The target is hemolysin XhlA from Desulfosporosinus.

Target sequence: MGNMGEQEELKTRVAVLETKNEAQECRLNSLEIDVGKKFDRLEAKLDLVLQAARSRPSWVVALTISGLMTITTGLMVYLVTYH

Starting binder: MREILRKLRRLRRKVEREEDDPLSMAVASLKLFLLVIAAKKLYNKKDVKKVVREAIDILELMEEKLERRGGPDSKILIKFIEILIKILEKIIES

Folding the sequences together gives this model.
């Protein structure tokens, strides 16, 4: 026969873990929203760069493309290196 | 994960609908990698792999559009895109 105190303790421990999990999910959701807002600000700045570069001579556009792709590749190497 | 995937899917729709412009594709590539970096900071490996798979799909779409467009700017960007896909595939395989 199971011990009633052990069953109540297990239920309490499960409830505590569920509450901690819910709190961690809330923190993750808040961080996700904050990161999303930072991305939106960066995206707006990148769109301004795009608009500014479109009206320029072709050699400026080529430099802009090369620079953006170099930055992108460097970020990706950093990502792979630091996991 | 909903936020990062939503933004990634919005980026995909922009790539599908925008002109075949190498400058726009270069900007989109950087935006895409910022989202991958964000996902890597926020999520576990399984969820990061899901984001990376969708990111590769977008890069392949860009490559297809650039191949149809042609020209020297498109060819250079295609080479960069192929390198980026290889790097992202390494993340999925790990």

All structures and binding effects described here are computed predictions, and none has been measured in an experiment.

## Variant 1: E3V, S24E, L30G

Problem: What do E3V, S24E and L30G do to the starting binder?

Solution: The predicted effect is neutral, so the starting design remains the current lead. Binder E24 replaces a hydrogen bond to target R54 with a salt bridge and also meets target L50. Meanwhile, V3 loses a backbone hydrogen bond to target E32, and G30 keeps little of leucine's packing against target L46 and T72. Gains and losses may cancel.

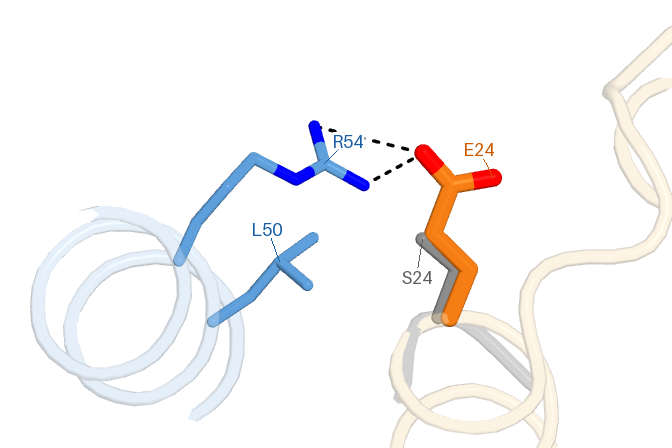
S24E beside target L50 and R54, with the old side chain in gray, the new one in orange and target residues in blue. Each close-up shows one of several predicted models, with close polar atoms joined by dashes; only those that persist from model to model count as bonds in the text.

## Variant 2: L23A, L35A, F80M

Problem: How does the binder fare with L23A, L35A and F80M?

Solution: The predicted effect is strongly negative, and no reliable complex emerges. In the current lead, L23 nestles among target L50, A53, R54, V61, T64 and I65, while L35 rests on target F39. Trimming both helix 2 leucines probably removes important hydrophobic packing, though F80M, facing target M69, may contribute.

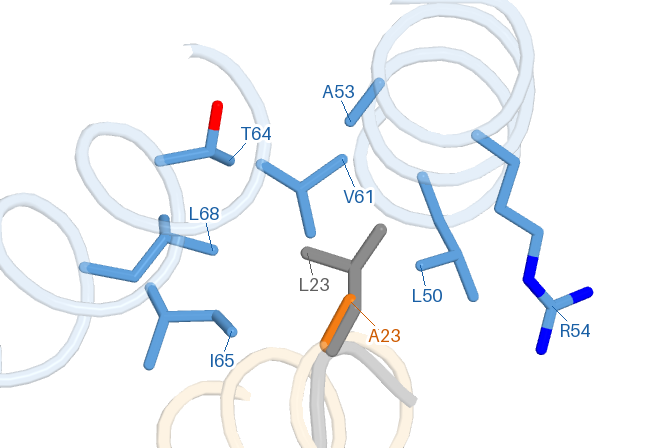
L23A among target L50, A53, R54, V61, T64, I65 and L68.

## Variant 3: M1N, L23F, V36M

Problem: What follows from combining M1N, L23F and V36M?

Solution: These edits have a negative predicted effect. Binder F23 reaches target L68 but leaves R54, N1 loses the backbone hydrogen bond to target E32, and position 36 still only grazes target L79. Binder L30 and F33 also lose their packing against target T72, suggesting that the bulkier ring may shift helix 2.

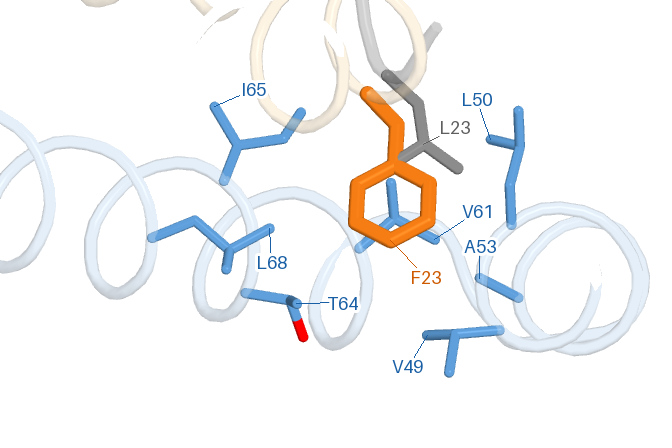
L23F with target L50, A53, V61, T64, I65 and L68.

## Variant 4: L34I, F80H

Problem: Do L34I and F80H change the picture?

Solution: The predicted effect is negligible, and neither edit is kept. Binder I34 contacts target F39 and L42 as leucine does, and H80 takes over phenylalanine's contact with target M69. Similar shapes seem to do similar jobs here.

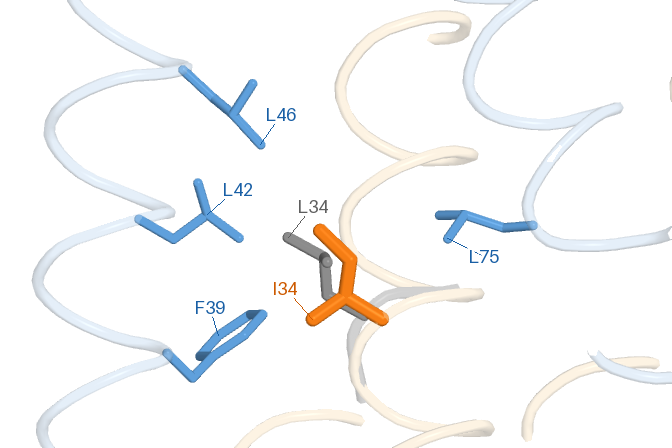
L34I near target F39, L42, L46 and L75.

## Variant 5: E3D, L35R, L42Q

Problem: What happens with E3D, L35R and L42Q?

Solution: Together they have a strongly negative predicted effect, and the binder cannot be placed with confidence. In the current lead, L35 meets target F39, and L42 lies against target L31, E32 and V35. Polar replacements plausibly suit these largely hydrophobic patches poorly. Shortening binder E3 could also disturb its contact with target E32.

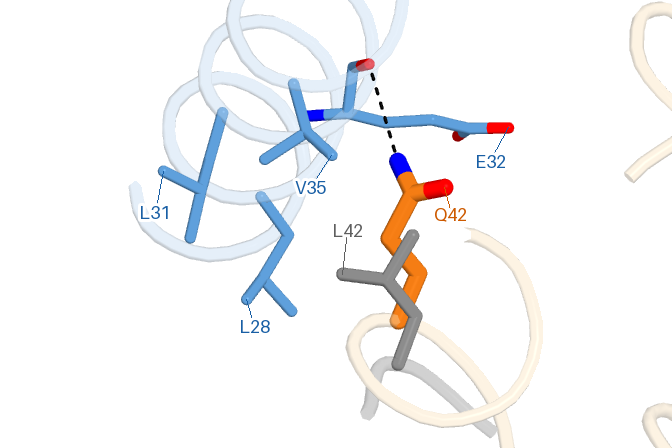
L42Q beside target L28, L31, E32 and V35.

## Variant 6: L35K, L42I, F80W

Problem: Where do L35K, L42I and F80W take the design?

Solution: The predicted effect is sharply negative. Binder K35 leaves target F39 for a salt bridge with E43, I42 loses target L31, and W80 adds contact with target T73. Binder K7 also comes away from target G36 and F39. The new charge pair apparently cannot make up for the disturbed packing.

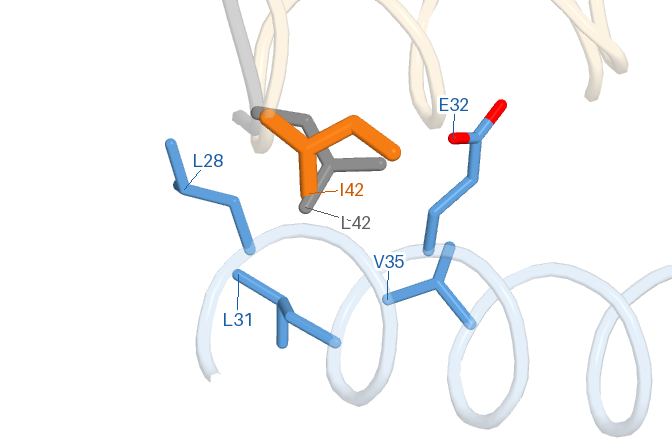
L42I beside target L28, L31, E32 and V35.

## Variant 7: L30S, K31R

Problem: How do the neighboring edits L30S and K31R play out?

Solution: Their predicted effect is strongly negative, leaving no dependable binding arrangement. In the current lead, L30 contacts target L46 and T72, while K31 lies along target F39 and L46 and pairs with target E43 and D47. Arginine keeps the charge but may fit poorly. Glycine at position 30 is tolerated in variant 1, so losing that leucine seems an incomplete explanation.

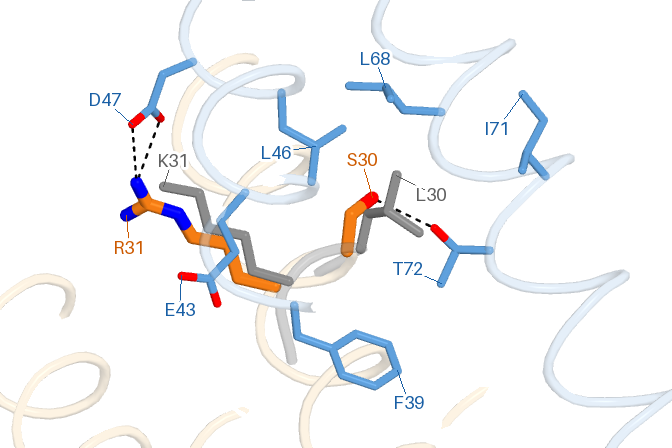
K31R and L30S with target F39, E43, L46, D47 and T72.

## Variant 8: D73L, F80H, I83W

Problem: What comes of making D73L, F80H and I83W in helix 4?

Solution: The predicted effect is positive, and this variant becomes the current lead. Binder W83 lies against target T73 and M76, where isoleucine has no stable contact. Binder H80 keeps target M69 and adds a hydrogen bond to T73, while L73 brushes target I65. The broad tryptophan may supply missing surface, outweighing losses such as binder S24's hydrogen bond to target R54, but no edit is tested alone.

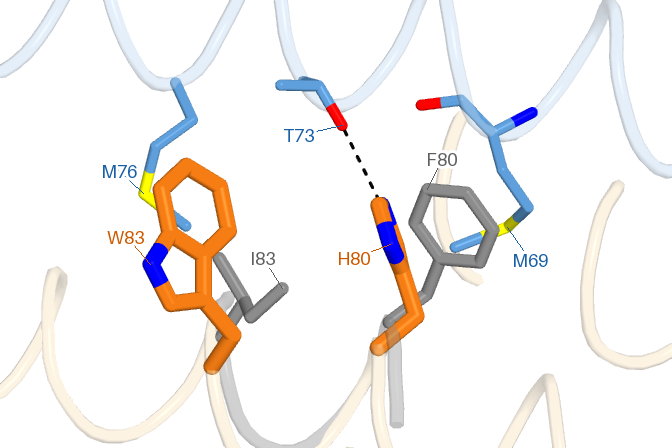
F80H and I83W with target M69, T73 and M76.

## Variant 9: I4N, K7M

Problem: How does the current lead respond to I4N and K7M in helix 1?

Solution: The predicted effect is strongly negative. Binder M7 preserves packing against target G36 and F39 but cannot form lysine's salt bridge with target D40. Binder N4 loses a faint contact with target V35. The missing charge may matter, as may a polar residue at the formerly hydrophobic position 4.

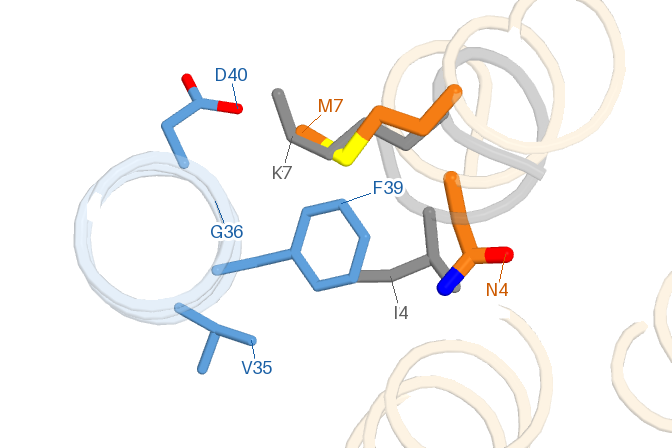
K7M and I4N near target V35, G36, F39 and D40.

## Variant 10: K7E, L84K

Problem: What is the result of K7E with L84K?

Solution: This pair has a large negative predicted effect. Binder E7 loses the salt bridge and puts a negative charge near target D40 and E43, where repulsion is likely. Binder K84 retains contact with target T72 and M76, although burying a charge in leucine's place may be costly too.

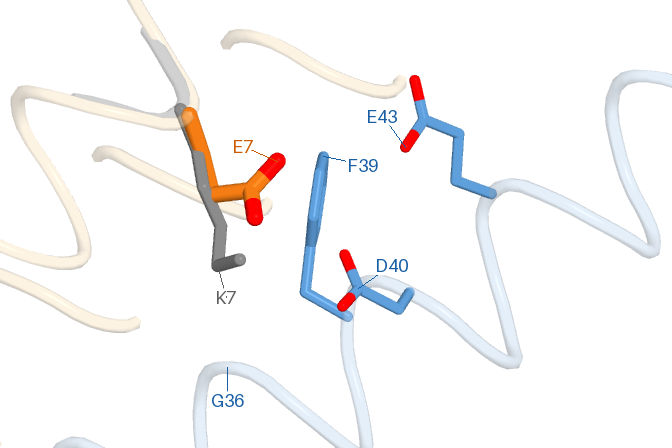
K7E near target G36, F39, D40 and E43.

## Variant 11: K31M, L34Q, H80N

Problem: How do K31M, L34Q and H80N compare with the current lead?

Solution: Their predicted effect is negative. Binder M31 keeps its packing but gives up the salt bridges to target E43 and D47. Binder Q34 holds target L42 while losing F39 and L75. Binder N80 loses the hydrogen bond to target T73 and hardly reaches M69. Any of these losses could contribute.

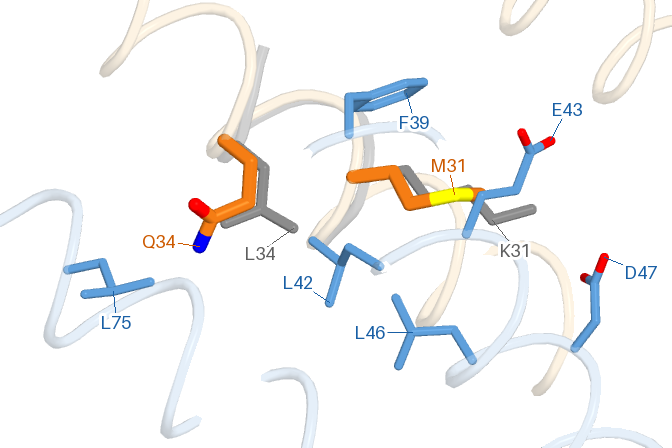
K31M and L34Q with target F39, L42, E43, L46, D47 and L75.

## Variant 12: K7S, A26V, L35G

Problem: What if the binder carries K7S, A26V and L35G?

Solution: The predicted effect is heavily negative, and the binder's placement becomes uncertain. Serine cannot reproduce binder K7's salt bridge to target D40, and glycine offers target F39 no side chain and tends to loosen helices. Both are plausible causes, as is crowding by binder V26 near target L68.

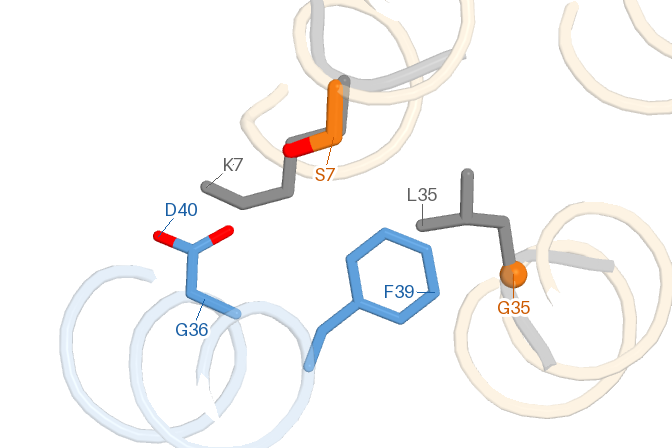
K7S and L35G beside target G36, F39 and D40.

## Variant 13: L35Y, K40Q

Problem: What effect do L35Y and K40Q have?

Solution: The prediction is strongly negative. Binder Y35 hydrogen-bonds to target E43 instead of resting on F39, and binder K7 loses its packing against target G36 and F39. Binder Q40 loses target H83 and only skims L79. As with lysine in variant 6, a polar tip at position 35 may draw the side chain away from its hydrophobic partner.

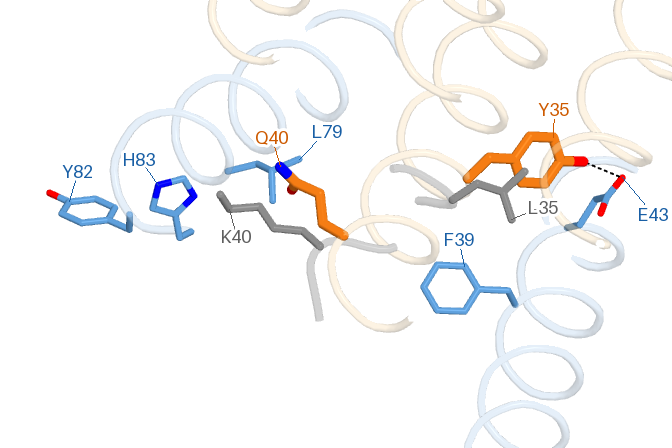
K40Q and L35Y with target F39, E43, L79, Y82 and H83.

## Variant 14: Y43L, L77A, L84E

Problem: How does the design do with Y43L, L77A and L84E?

Solution: The predicted effect is strongly negative. Binder L43 loses tyrosine's hydrogen bond and packing with target E32, and A77 retains little contact with target M69. Binder E84 trades packing against target T72 for a hydrogen bond to T73. That bond probably cannot repay the lost contacts and a charge beside hydrophobic target M76.

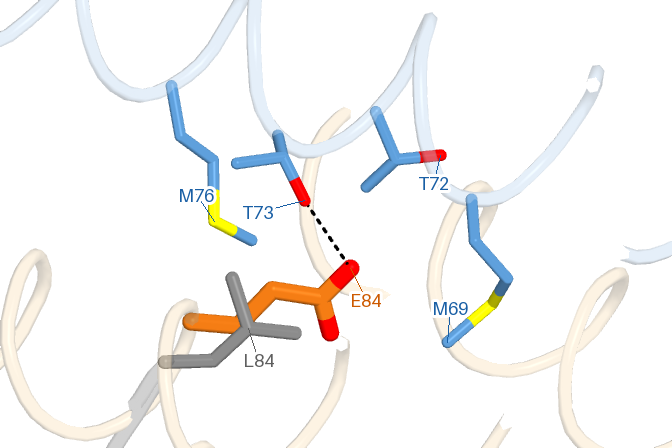
L84E among target M69, T72, T73 and M76.

## Variant 15: L35Y, I87L

Problem: What happens when L35Y is paired with I87L?

Solution: Here the predicted effect is strongly negative. Binder L87 extends its contacts from target M76 to V77 and V80, but Y35 again abandons target F39 for E43. Binder E3 and K7 lose some packing too. Since variant 13 shares L35Y and fares similarly, the tyrosine is the likelier cause.

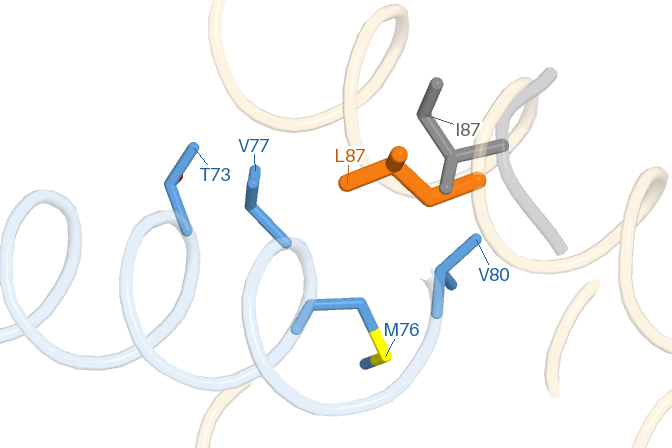
I87L near target T73, M76, V77 and V80.

## Variant 16: I4L, A38L

Problem: What do I4L and A38L bring?

Solution: They have a positive predicted effect, and both join the current lead. Binder A38 scarcely reaches target V35, whereas L38 settles against both V35 and F39. Binder L4 stays peripheral, and binder R2 swaps a backbone hydrogen bond for a salt bridge with target E32. Filling space beside target F39 is a plausible explanation, though the edits are not separated.

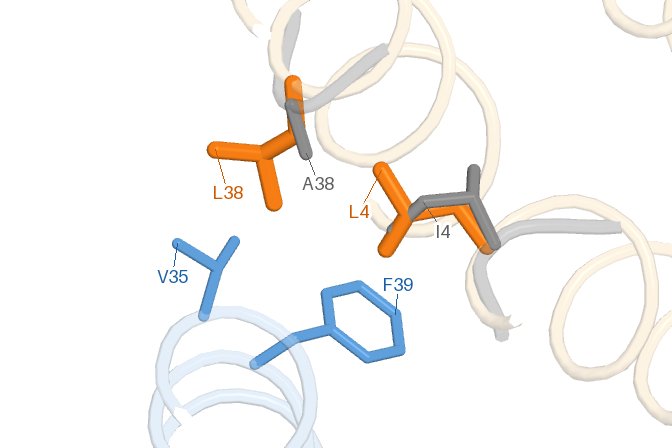
A38L and I4L beside target V35 and F39.

## Variant 17: F33I, I76Q, I91E

Problem: How do F33I, I76Q and I91E affect the design?

Solution: The predicted effect is positive, making this the current lead. Binder Q76 gains contact with target M69, and binder H80 adds a hydrogen bond to that residue's backbone. Binder I33 keeps target T72, L75 and M76 but loses L79, which binder E91 now only brushes. These mixed changes do not clearly explain the improvement.

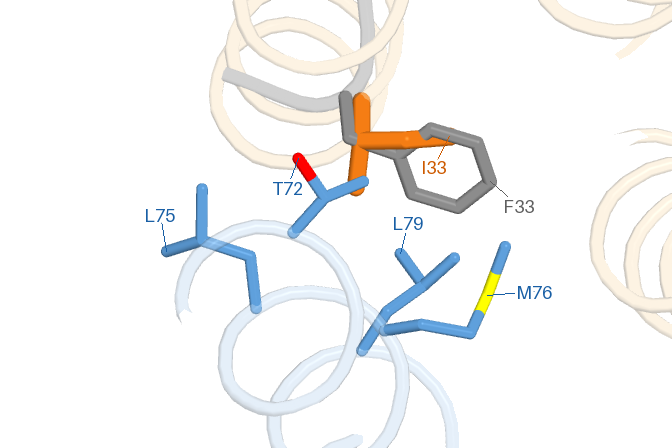
F33I with target T72, L75, M76 and L79.

## What this target wants

Variant 17 is the best design overall, with a large positive predicted effect relative to the start. It carries I4L, F33I, A38L, D73L, I76Q, F80H, I83W and I91E.

Final binder: MRELLRKLRRLRRKVEREEDDPLSMAVASLKLILLVILAKKLYNKKDVKKVVREAIDILELMEEKLERRGGPLSKQLIKHIEWLIKILEKEIES

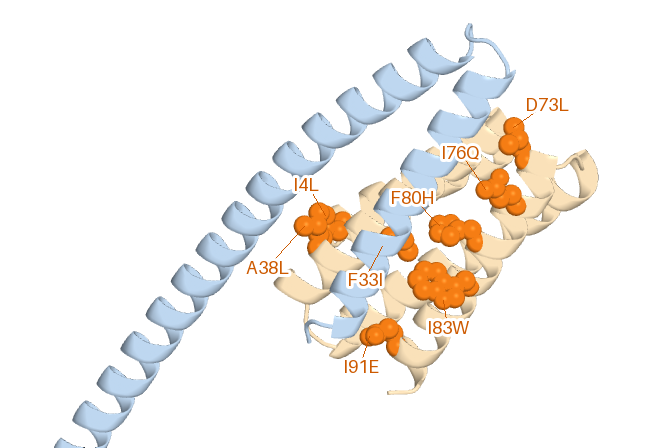
The final complex, with the target in pale blue, the binder in pale orange and side chains that differ from the start as orange spheres.

The predictions favor a hydrophobic face along binder helix 2. Leucine at position 23 fits the pocket around target L50, V61 and I65, while leucines at 34, 35 and 38 surround target F39. Isoleucine appears acceptable at 34. Position 35 looks especially demanding: every variant replacing its leucine is strongly negative, although each includes other edits.

Beside this face, the predictions favor lysines at binder positions 7 and 31. Their hydrocarbon stems can cover target F39 while their charged tips pair with the target's acidic D40, E43 and D47. Nearby, binder L42 covers target L31 and V35, and binder Y43 hydrogen-bonds to target E32.

On helix 4, the favored combination covers target M69, T72, T73 and M76, using hydrophobic binder L77, W83, L84, I87 and L88 together with polar Q76 and hydrogen-bonding H80.

The predictions argue against shrinking or enlarging binder L23, removing the positive charge at 7 or 31, charging position 84, or putting a small or polar residue at 35. A new hydrogen bond or salt bridge appears to be poor compensation when the packing around target F39 is disturbed.